Researcher: How does a nanobody grip a helical surface where small alanines, a methionine and a phenylalanine lie among charged side chains? It has to cover the greasy parts without leaving buried charges unpaired. The target is a bacterial FprA family A-type flavoprotein, possibly just one domain of it.

The target sequence is MRKVAIVYTTQTGETEKMAESIADGVRAAGGEATLMKMEDVKDPAILNDFDAIALGSPTQEAKEIPAAAEFMERLAASGVTGKYCNAFGSYGWSGEAPYHLALKAERECGMKMIGEPLKAQQGIRDTDLDVCRAFGMKMVFGE

The starting nanobody is DVQLVESGGGLVQPGGSLRLSCAASESISSVNILAWYRQGPGEQRELVAVIFNDGETKYADSVKGRFTISRDNAKNMVYLLMSNLRPEDTAVYYCNRAVNYPWGQGTQVTVSS

In silico complex, binder last:
């Protein structure tokens, strides 16, 4: 059973809706999903207990929000590495945050990226949540 | 809600082949996740295969290379082609969407000499 950590931050609750649907997809694929707020993960070493990590942030001013940037610095400094990884987030305009998180995870943390980052425009629709569930299933199967 | 009805099960010898069908009551063209699950005697239901709307497929390790999932959106059908069947593939097979949808009655597959 693949253990998947879904580590995210949110402002309006939309990235959180994405995270919850990703967790549903992980569980539907037979994986174990654990949801964590980035702000609450003081010591990223707890992520060593997981096989895969999904990183989530909304986009603000063409990048991840400060809580996500701060978390990624802690993650890079922690020595946690070699996990299967992907990124997601909601956006109003352009949706750069998931791509920035994915790049940092690969380049600075040594994570094994398993697909394309996922972005969803504000006003999250049921069809967007279905895509999140598929993303979650792929976190279980991805290599 | 889309209702999914399984059919095509039966008794088959080891090494044999069988195609399961799943008929949907409404259009599946916008349904991103369609999957086959199975439940053997005394076991938990497990995911066997999934097909996404973009055509990507994934399989449980136990069936990789032997089973093929497909979808026909025009006919509102999902299929599971099972080949090189083994006694451990004996189960009730269910077609479903990923999460929070009712299970159908399933279709029994029995692999026995």
């Amino acid at each position: 059973m693949r253990k998947v950590a879904i580590v995210y931050t949110t402002q309006t609750g939309e990235t959180e809706k994405m995270a919850e649907s990703i967790a549903d997809g992980v569980r539907a694929a037979g994986g174990e999903a654990t949801l964590m707020k980035m702000e609450d993960v003081k010591d990223p070493a707890i992520l060593n207990d997981f096989d895969a990590i999904a990183l989530g942030s909304p986009t603000q001013e063409a990048k991840e929000i400060p809580a996500a940037a701060e978390f990624m610095e802690r993650l890079a400094a922690s020595g946690v590495t070699g996990k299967y990884c992907n990124a997601f987030g909601s956006y109003g305009w352009s949706g750069e945050a998931p791509y920035h998180l994915a790049l940092k995870a690969e380049r600075e943390c040594g994570m094994k990226m398993i697909g394309e980052p996922l972005k969803a425009q504000q006003g999250i629709r049921d069809t967007d949540l279905d895509v999140c569930r598929a993303f979650g299933m792929k976190m279980v199967f991805g290599e | 809600d889309v209702q999914l009805v399984e059919s095509g099960g039966g008794l088959v010898q080891p090494g044999g082949s069988l195609r399961l069908s799943c008929a949907a009551s409404e259009s599946i063209s916008s349904v991103n996740i369609l999957a086959w699950y199975r439940q053997g005697p005394g076991e938990q239901r497990e995911l066997v295969a999934v097909i996404f709307n973009d055509g990507e497929t994934k399989y449980a390790d136990s069936v990789k290379g032997r089973f093929t999932i497909s979808r026909d959106n025009a006919k509102n059908m999902v299929y599971l082609l099972m080949s090189n069947l083994r006694p451990e593939d004996t189960a009730v097979y269910y077609c479903n969407r990923a999460v929070n949808y009712p299970w159908g009655q399933g279709t029994q597959v029995t692999v026995s000499s």

Modeller: Every structure and binding effect here is a computer prediction, not a measurement. Numbering runs sequentially along each chain, not by an antibody scheme. Each candidate is compared with the template, the best design so far.

Researcher: The first candidate combines K58M and A98Q. The binder's Lys58, in CDR2, rests against target Phe141, while Ala98, in CDR3, grazes target Ala28 and Met137. What happens?

Modeller: The pair is predicted to be very harmful. No reliable binding position emerges, so new contacts cannot be read. Glutamine may crowd a spot suited to alanine, but either substitution could be responsible.

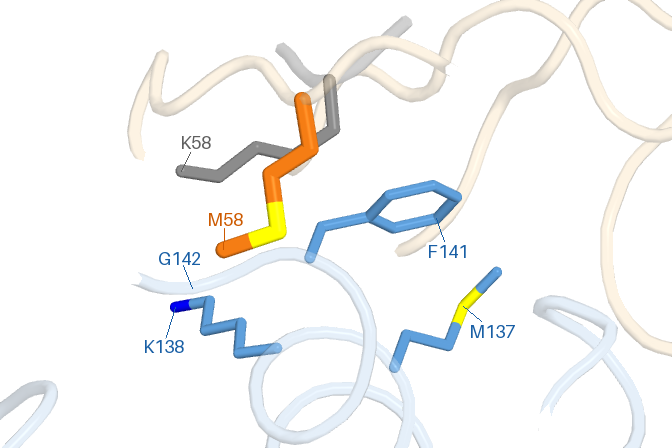
K58M beside target Met137, Lys138, Phe141 and Gly142, with the old side chain gray, the new one orange and target residues blue. In every panel, a dashed line is a polar contact in that particular model; the text counts only contacts that most of the models share.

Researcher: What about E56Y with V99S? Glu56 in CDR2 forms a salt bridge with target Lys138, and Val99 in CDR3 lies against target Asp24 and Arg133.

Modeller: Together they are predicted to destabilize the complex, and its geometry becomes uncertain. One removes a charge partner and the other removes nonpolar surface; either loss could matter.

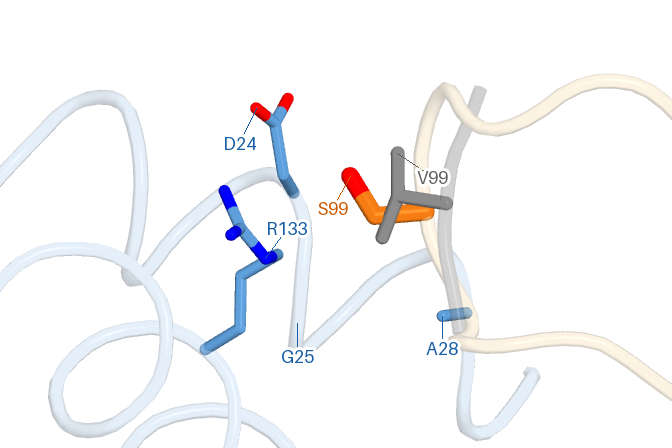
V99S with target Asp24, Gly25, Ala28 and Arg133.

Researcher: Suppose E56W replaces that salt-bridging glutamate, and A98M lengthens the alanine near target Ala28 and Met137?

Modeller: The prediction is strong destabilization, with no dependable placement of the binder. Lost charge pairing and added bulk are both plausible causes.

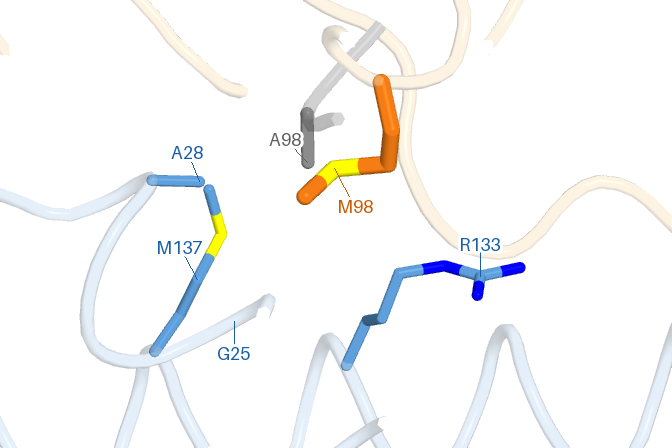
A98M with target Gly25, Ala28, Arg133 and Met137.

Researcher: And F52L with A98G? Phe52 in CDR2 covers target Ala134, Met137 and Lys138, while Ala98 makes only its light contact.

Modeller: This candidate is predicted to be very harmful, and its docking is unresolved. Leucine lacks the flat ring and glycine makes a loop more flexible, but their effects cannot be separated.

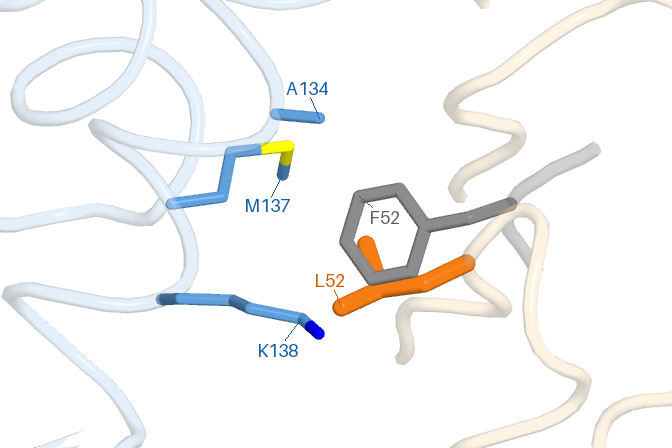
F52L with target Ala134, Met137 and Lys138.

Researcher: How does V99F fare alone, enlarging the valine that meets target Asp24 and Arg133?

Modeller: It is predicted to be harmful. The binder has no clear position, so I can only infer that a ring is too bulky against this part of the target.

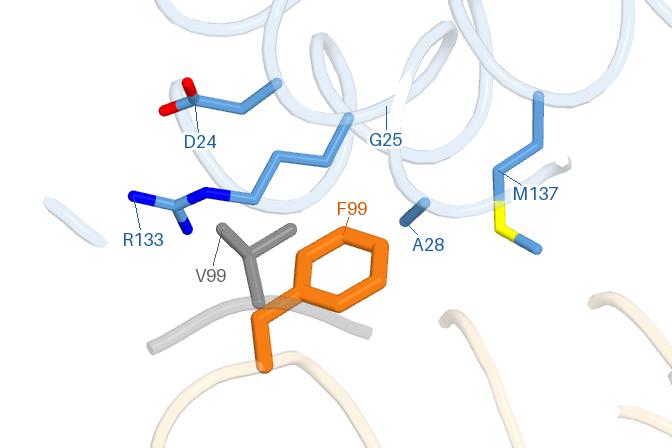
V99F with target Asp24, Gly25, Ala28, Arg133 and Met137.

Researcher: F52W keeps an aromatic side chain where phenylalanine meets target Ala134, Met137 and Lys138. What does that do?

Modeller: It is predicted to destabilize the complex severely, leaving the arrangement in doubt. Aromatic character alone seems insufficient, and the larger indole may not fit where the phenyl ring does.

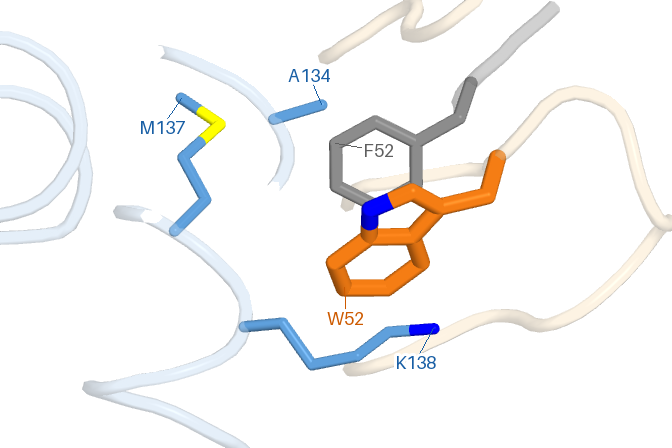
F52W with target Ala134, Met137 and Lys138.

Researcher: Take I33R. The binder's Ile33, in CDR1, nestles against target Arg133, Ala134 and Met137.

Modeller: A very harmful effect is predicted, with no trustworthy complex to inspect. Arginine would bring a long, positive side chain onto a largely nonpolar patch beside target Arg133, which probably costs both fit and electrostatics.

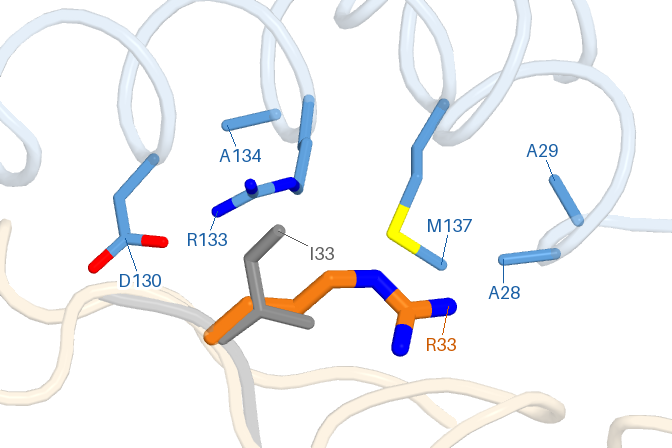
I33R, laid onto the earlier design's pose, with target Ala28, Ala29, Asp130, Arg133, Ala134 and Met137.

Researcher: What of D54W with Y59I, both in CDR2? Asp54 forms a salt bridge with target Lys138, and Tyr59 brushes target Phe141.

Modeller: They are predicted to be very harmful together, and the binder finds no settled orientation. Tryptophan cannot replace the ionic bond, though losing the tyrosine may also contribute.

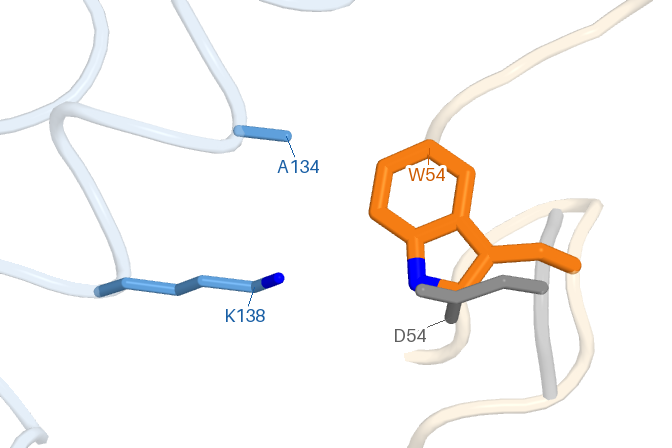
D54W with target Ala134 and Lys138.

Researcher: Now consider I33V with D54V. These alter the isoleucine on target Arg133, Ala134 and Met137, and the aspartate paired with Lys138.

Modeller: Strong destabilization is predicted, without a credible binding geometry. Trimming the isoleucine could leave a gap, and removing the aspartate costs the lysine a partner. Neither is tested alone.

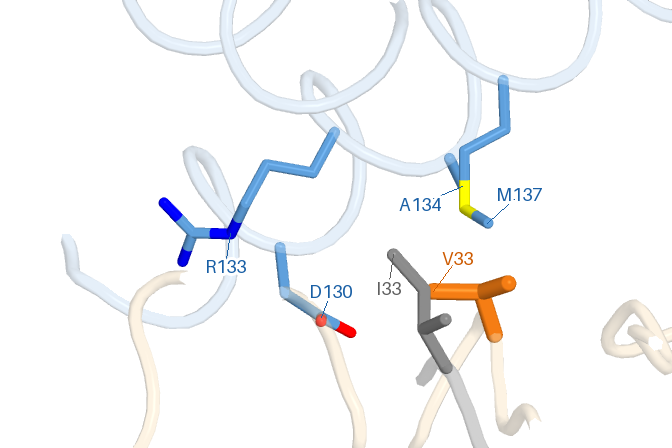
I33V with target Asp130, Arg133, Ala134 and Met137.

Researcher: How about V31F with E56D? Val31 in CDR1 has no consistent target contact, and Glu56 has its salt bridge to target Lys138.

Modeller: This pair is predicted to be helpful, and it becomes the template. Phe31 just reaches target Asp130, while the shorter Asp56 keeps its charge but only skims Lys138. Such light contacts do not explain the gain, and neither substitution can take the credit alone.

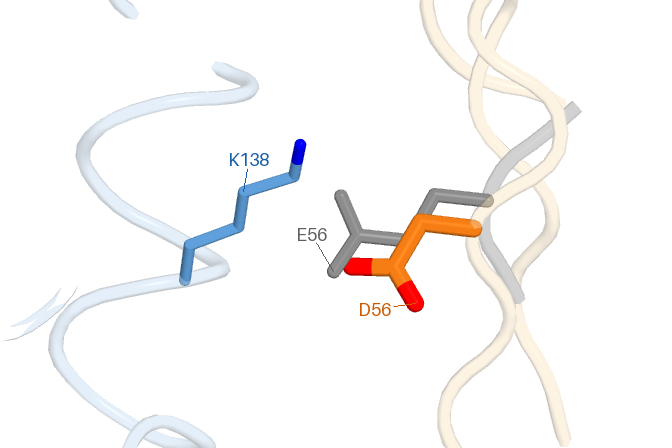
E56D with target Lys138.

Researcher: On that template, what does N100D do? Asn100 in CDR3 has no lasting contact with the target.

Modeller: It is predicted to be harmless, with no real gain, so the template keeps asparagine. Asp100 also stays clear of the target, which may be why it matters little. A salt bridge appears between binder Arg97 and target Asp130 without improving the result.

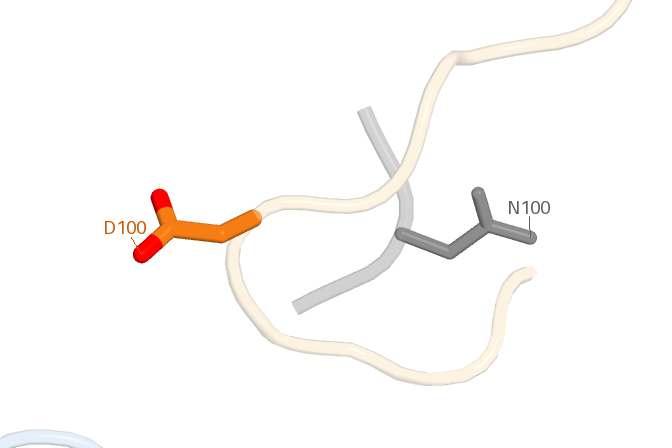
N100D, with the old binder laid onto the new pose and no target residue close enough to draw.

Researcher: What about S30Q with F52Y? Ser30 in CDR1 lightly contacts target Asp130, and Phe52 still lies over Ala134, Met137 and Lys138.

Modeller: The combination is predicted to destabilize the complex greatly, and no convincing docking remains. Tyrosine's hydroxyl may be awkward to bury, although the longer glutamine could also be at fault.

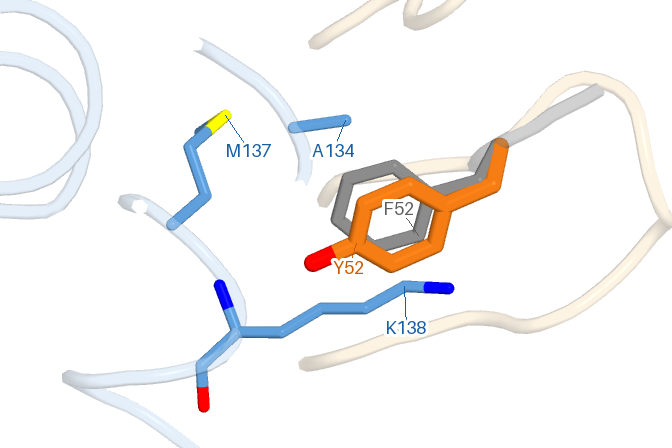
F52Y, laid onto the earlier design's pose, with target Ala134, Met137 and Lys138.

Researcher: And F52Q alone, putting an amide in place of the ring on those same target residues?

Modeller: That is predicted to be very harmful, again without a well-defined complex. Every candidate that replaces Phe52 fares much worse, and the lone tryptophan and glutamine substitutions suggest that both shape and nonpolar character count.

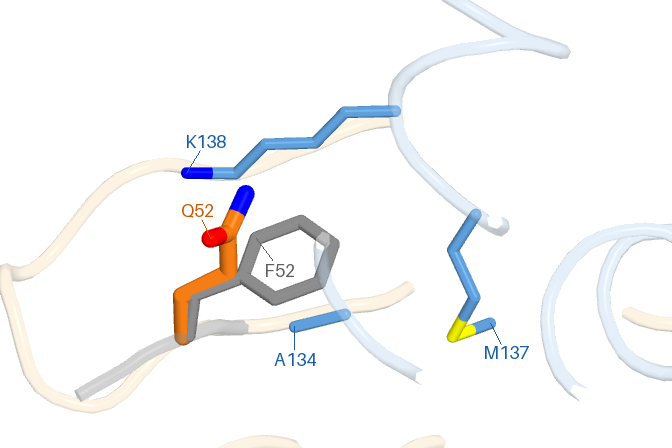
F52Q, laid onto the earlier design's pose, with target Ala134, Met137 and Lys138.

Researcher: The template's Asp56 makes only glancing contact with target Lys138. How does D56W do?

Modeller: It is predicted to destabilize the complex strongly. Yet Trp56 lies against target Lys138 and Phe141, and binder Arg97 pairs with target Asp130. The added contacts do not explain the result; perhaps a negative charge near the lysine is worth more than extra covered surface.

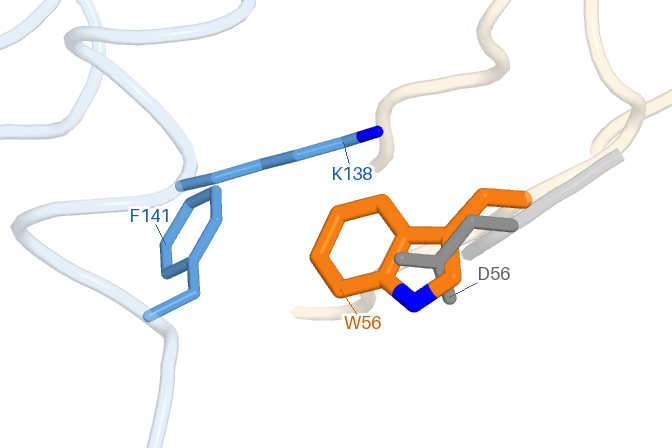
D56W with target Lys138 and Phe141.

Researcher: What if D56Q puts a neutral, polar side chain at that light contact with target Lys138?

Modeller: The substitution is predicted to be harmful, though less so than tryptophan. Gln56 still grazes the lysine and the Arg97 salt bridge appears, but binder Asn32 loses its backbone hydrogen bond to target Asp130. Both neutral replacements of Asp56 fare worse, which suggests that its charge matters even without a close salt bridge.

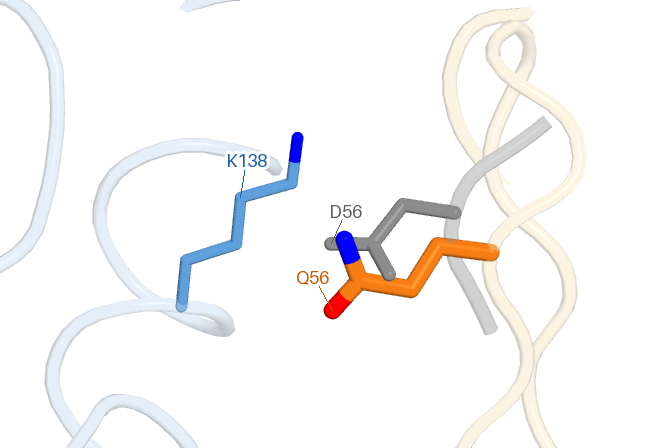
D56Q with target Lys138.

Researcher: What about N32A, changing the CDR1 asparagine that makes that backbone hydrogen bond to target Asp130?

Modeller: It is predicted to be very helpful and is carried forward. Ala32 sits against target Asp130 and Val131. In the binder's CDR3, Arg97 forms a salt bridge with Asp130, Tyr101 hydrogen-bonds to it, and Asn100 meets target Arg133. Binder Val50 loses contact with target Met137. The small methyl group probably lets the loops settle closer around Asp130. The Arg97 bridge is unlikely to be the whole reason, since it also appears in candidates that do not improve.

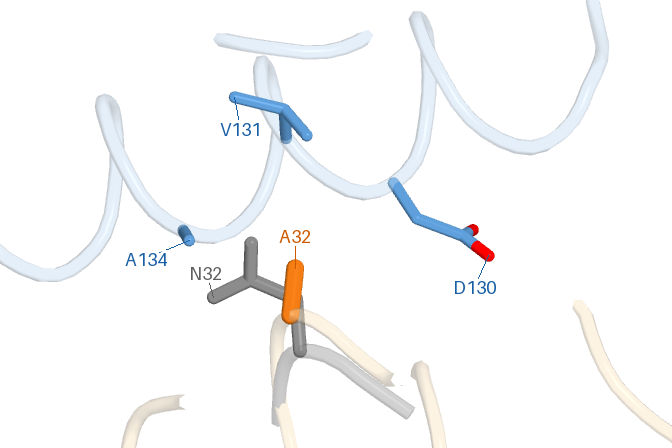
N32A with target Asp130, Val131 and Ala134.

Researcher: Which design comes out best overall?

Modeller: The one carrying V31F, N32A and E56D. It is predicted to be far better than the start, with a confidently modelled interface.

Its sequence is DVQLVESGGGLVQPGGSLRLSCAASESISSFAILAWYRQGPGEQRELVAVIFNDGDTKYADSVKGRFTISRDNAKNMVYLLMSNLRPEDTAVYYCNRAVNYPWGQGTQVTVSS

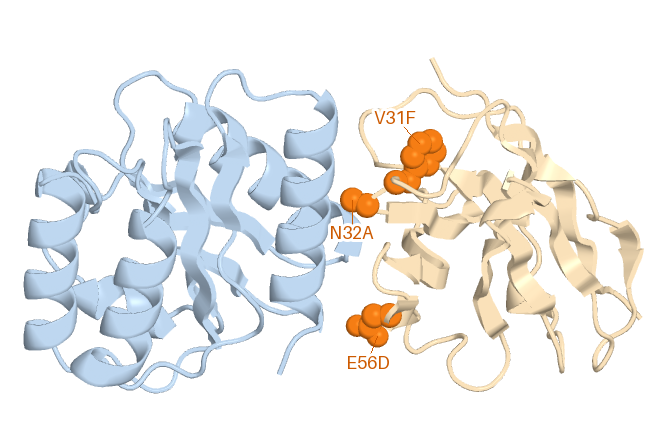
The whole final complex, with the target pale blue, the binder pale orange and side chains that differ from the start as orange spheres.

Researcher: So what does this target want from a binder?

Modeller: The predictions favor a close-fitting nonpolar center, with binder Ile33 and Phe52 over target Ala134 and Met137. Around it, framework Leu47 meets target Ala29 and Phe141, Lys58 also rests on Phe141, and compact Val99 meets target Ala28. Near target Lys138, they favor acidic side chains at binder positions 54 and 56, with the cleaner evidence at 56. Around target Asp130, they favor a small alanine at binder position 32, with Arg97 and Tyr101 as polar partners. Phe31 is retained, but its own contribution is unknown.

The predictions argue against replacing Phe52, putting arginine at 33, putting a bulky ring at 99, or neutralizing 56. Candidates that change Ala98 also fare poorly, though always alongside another substitution. At this site, fit and suitable charge appear to count for more than added bulk.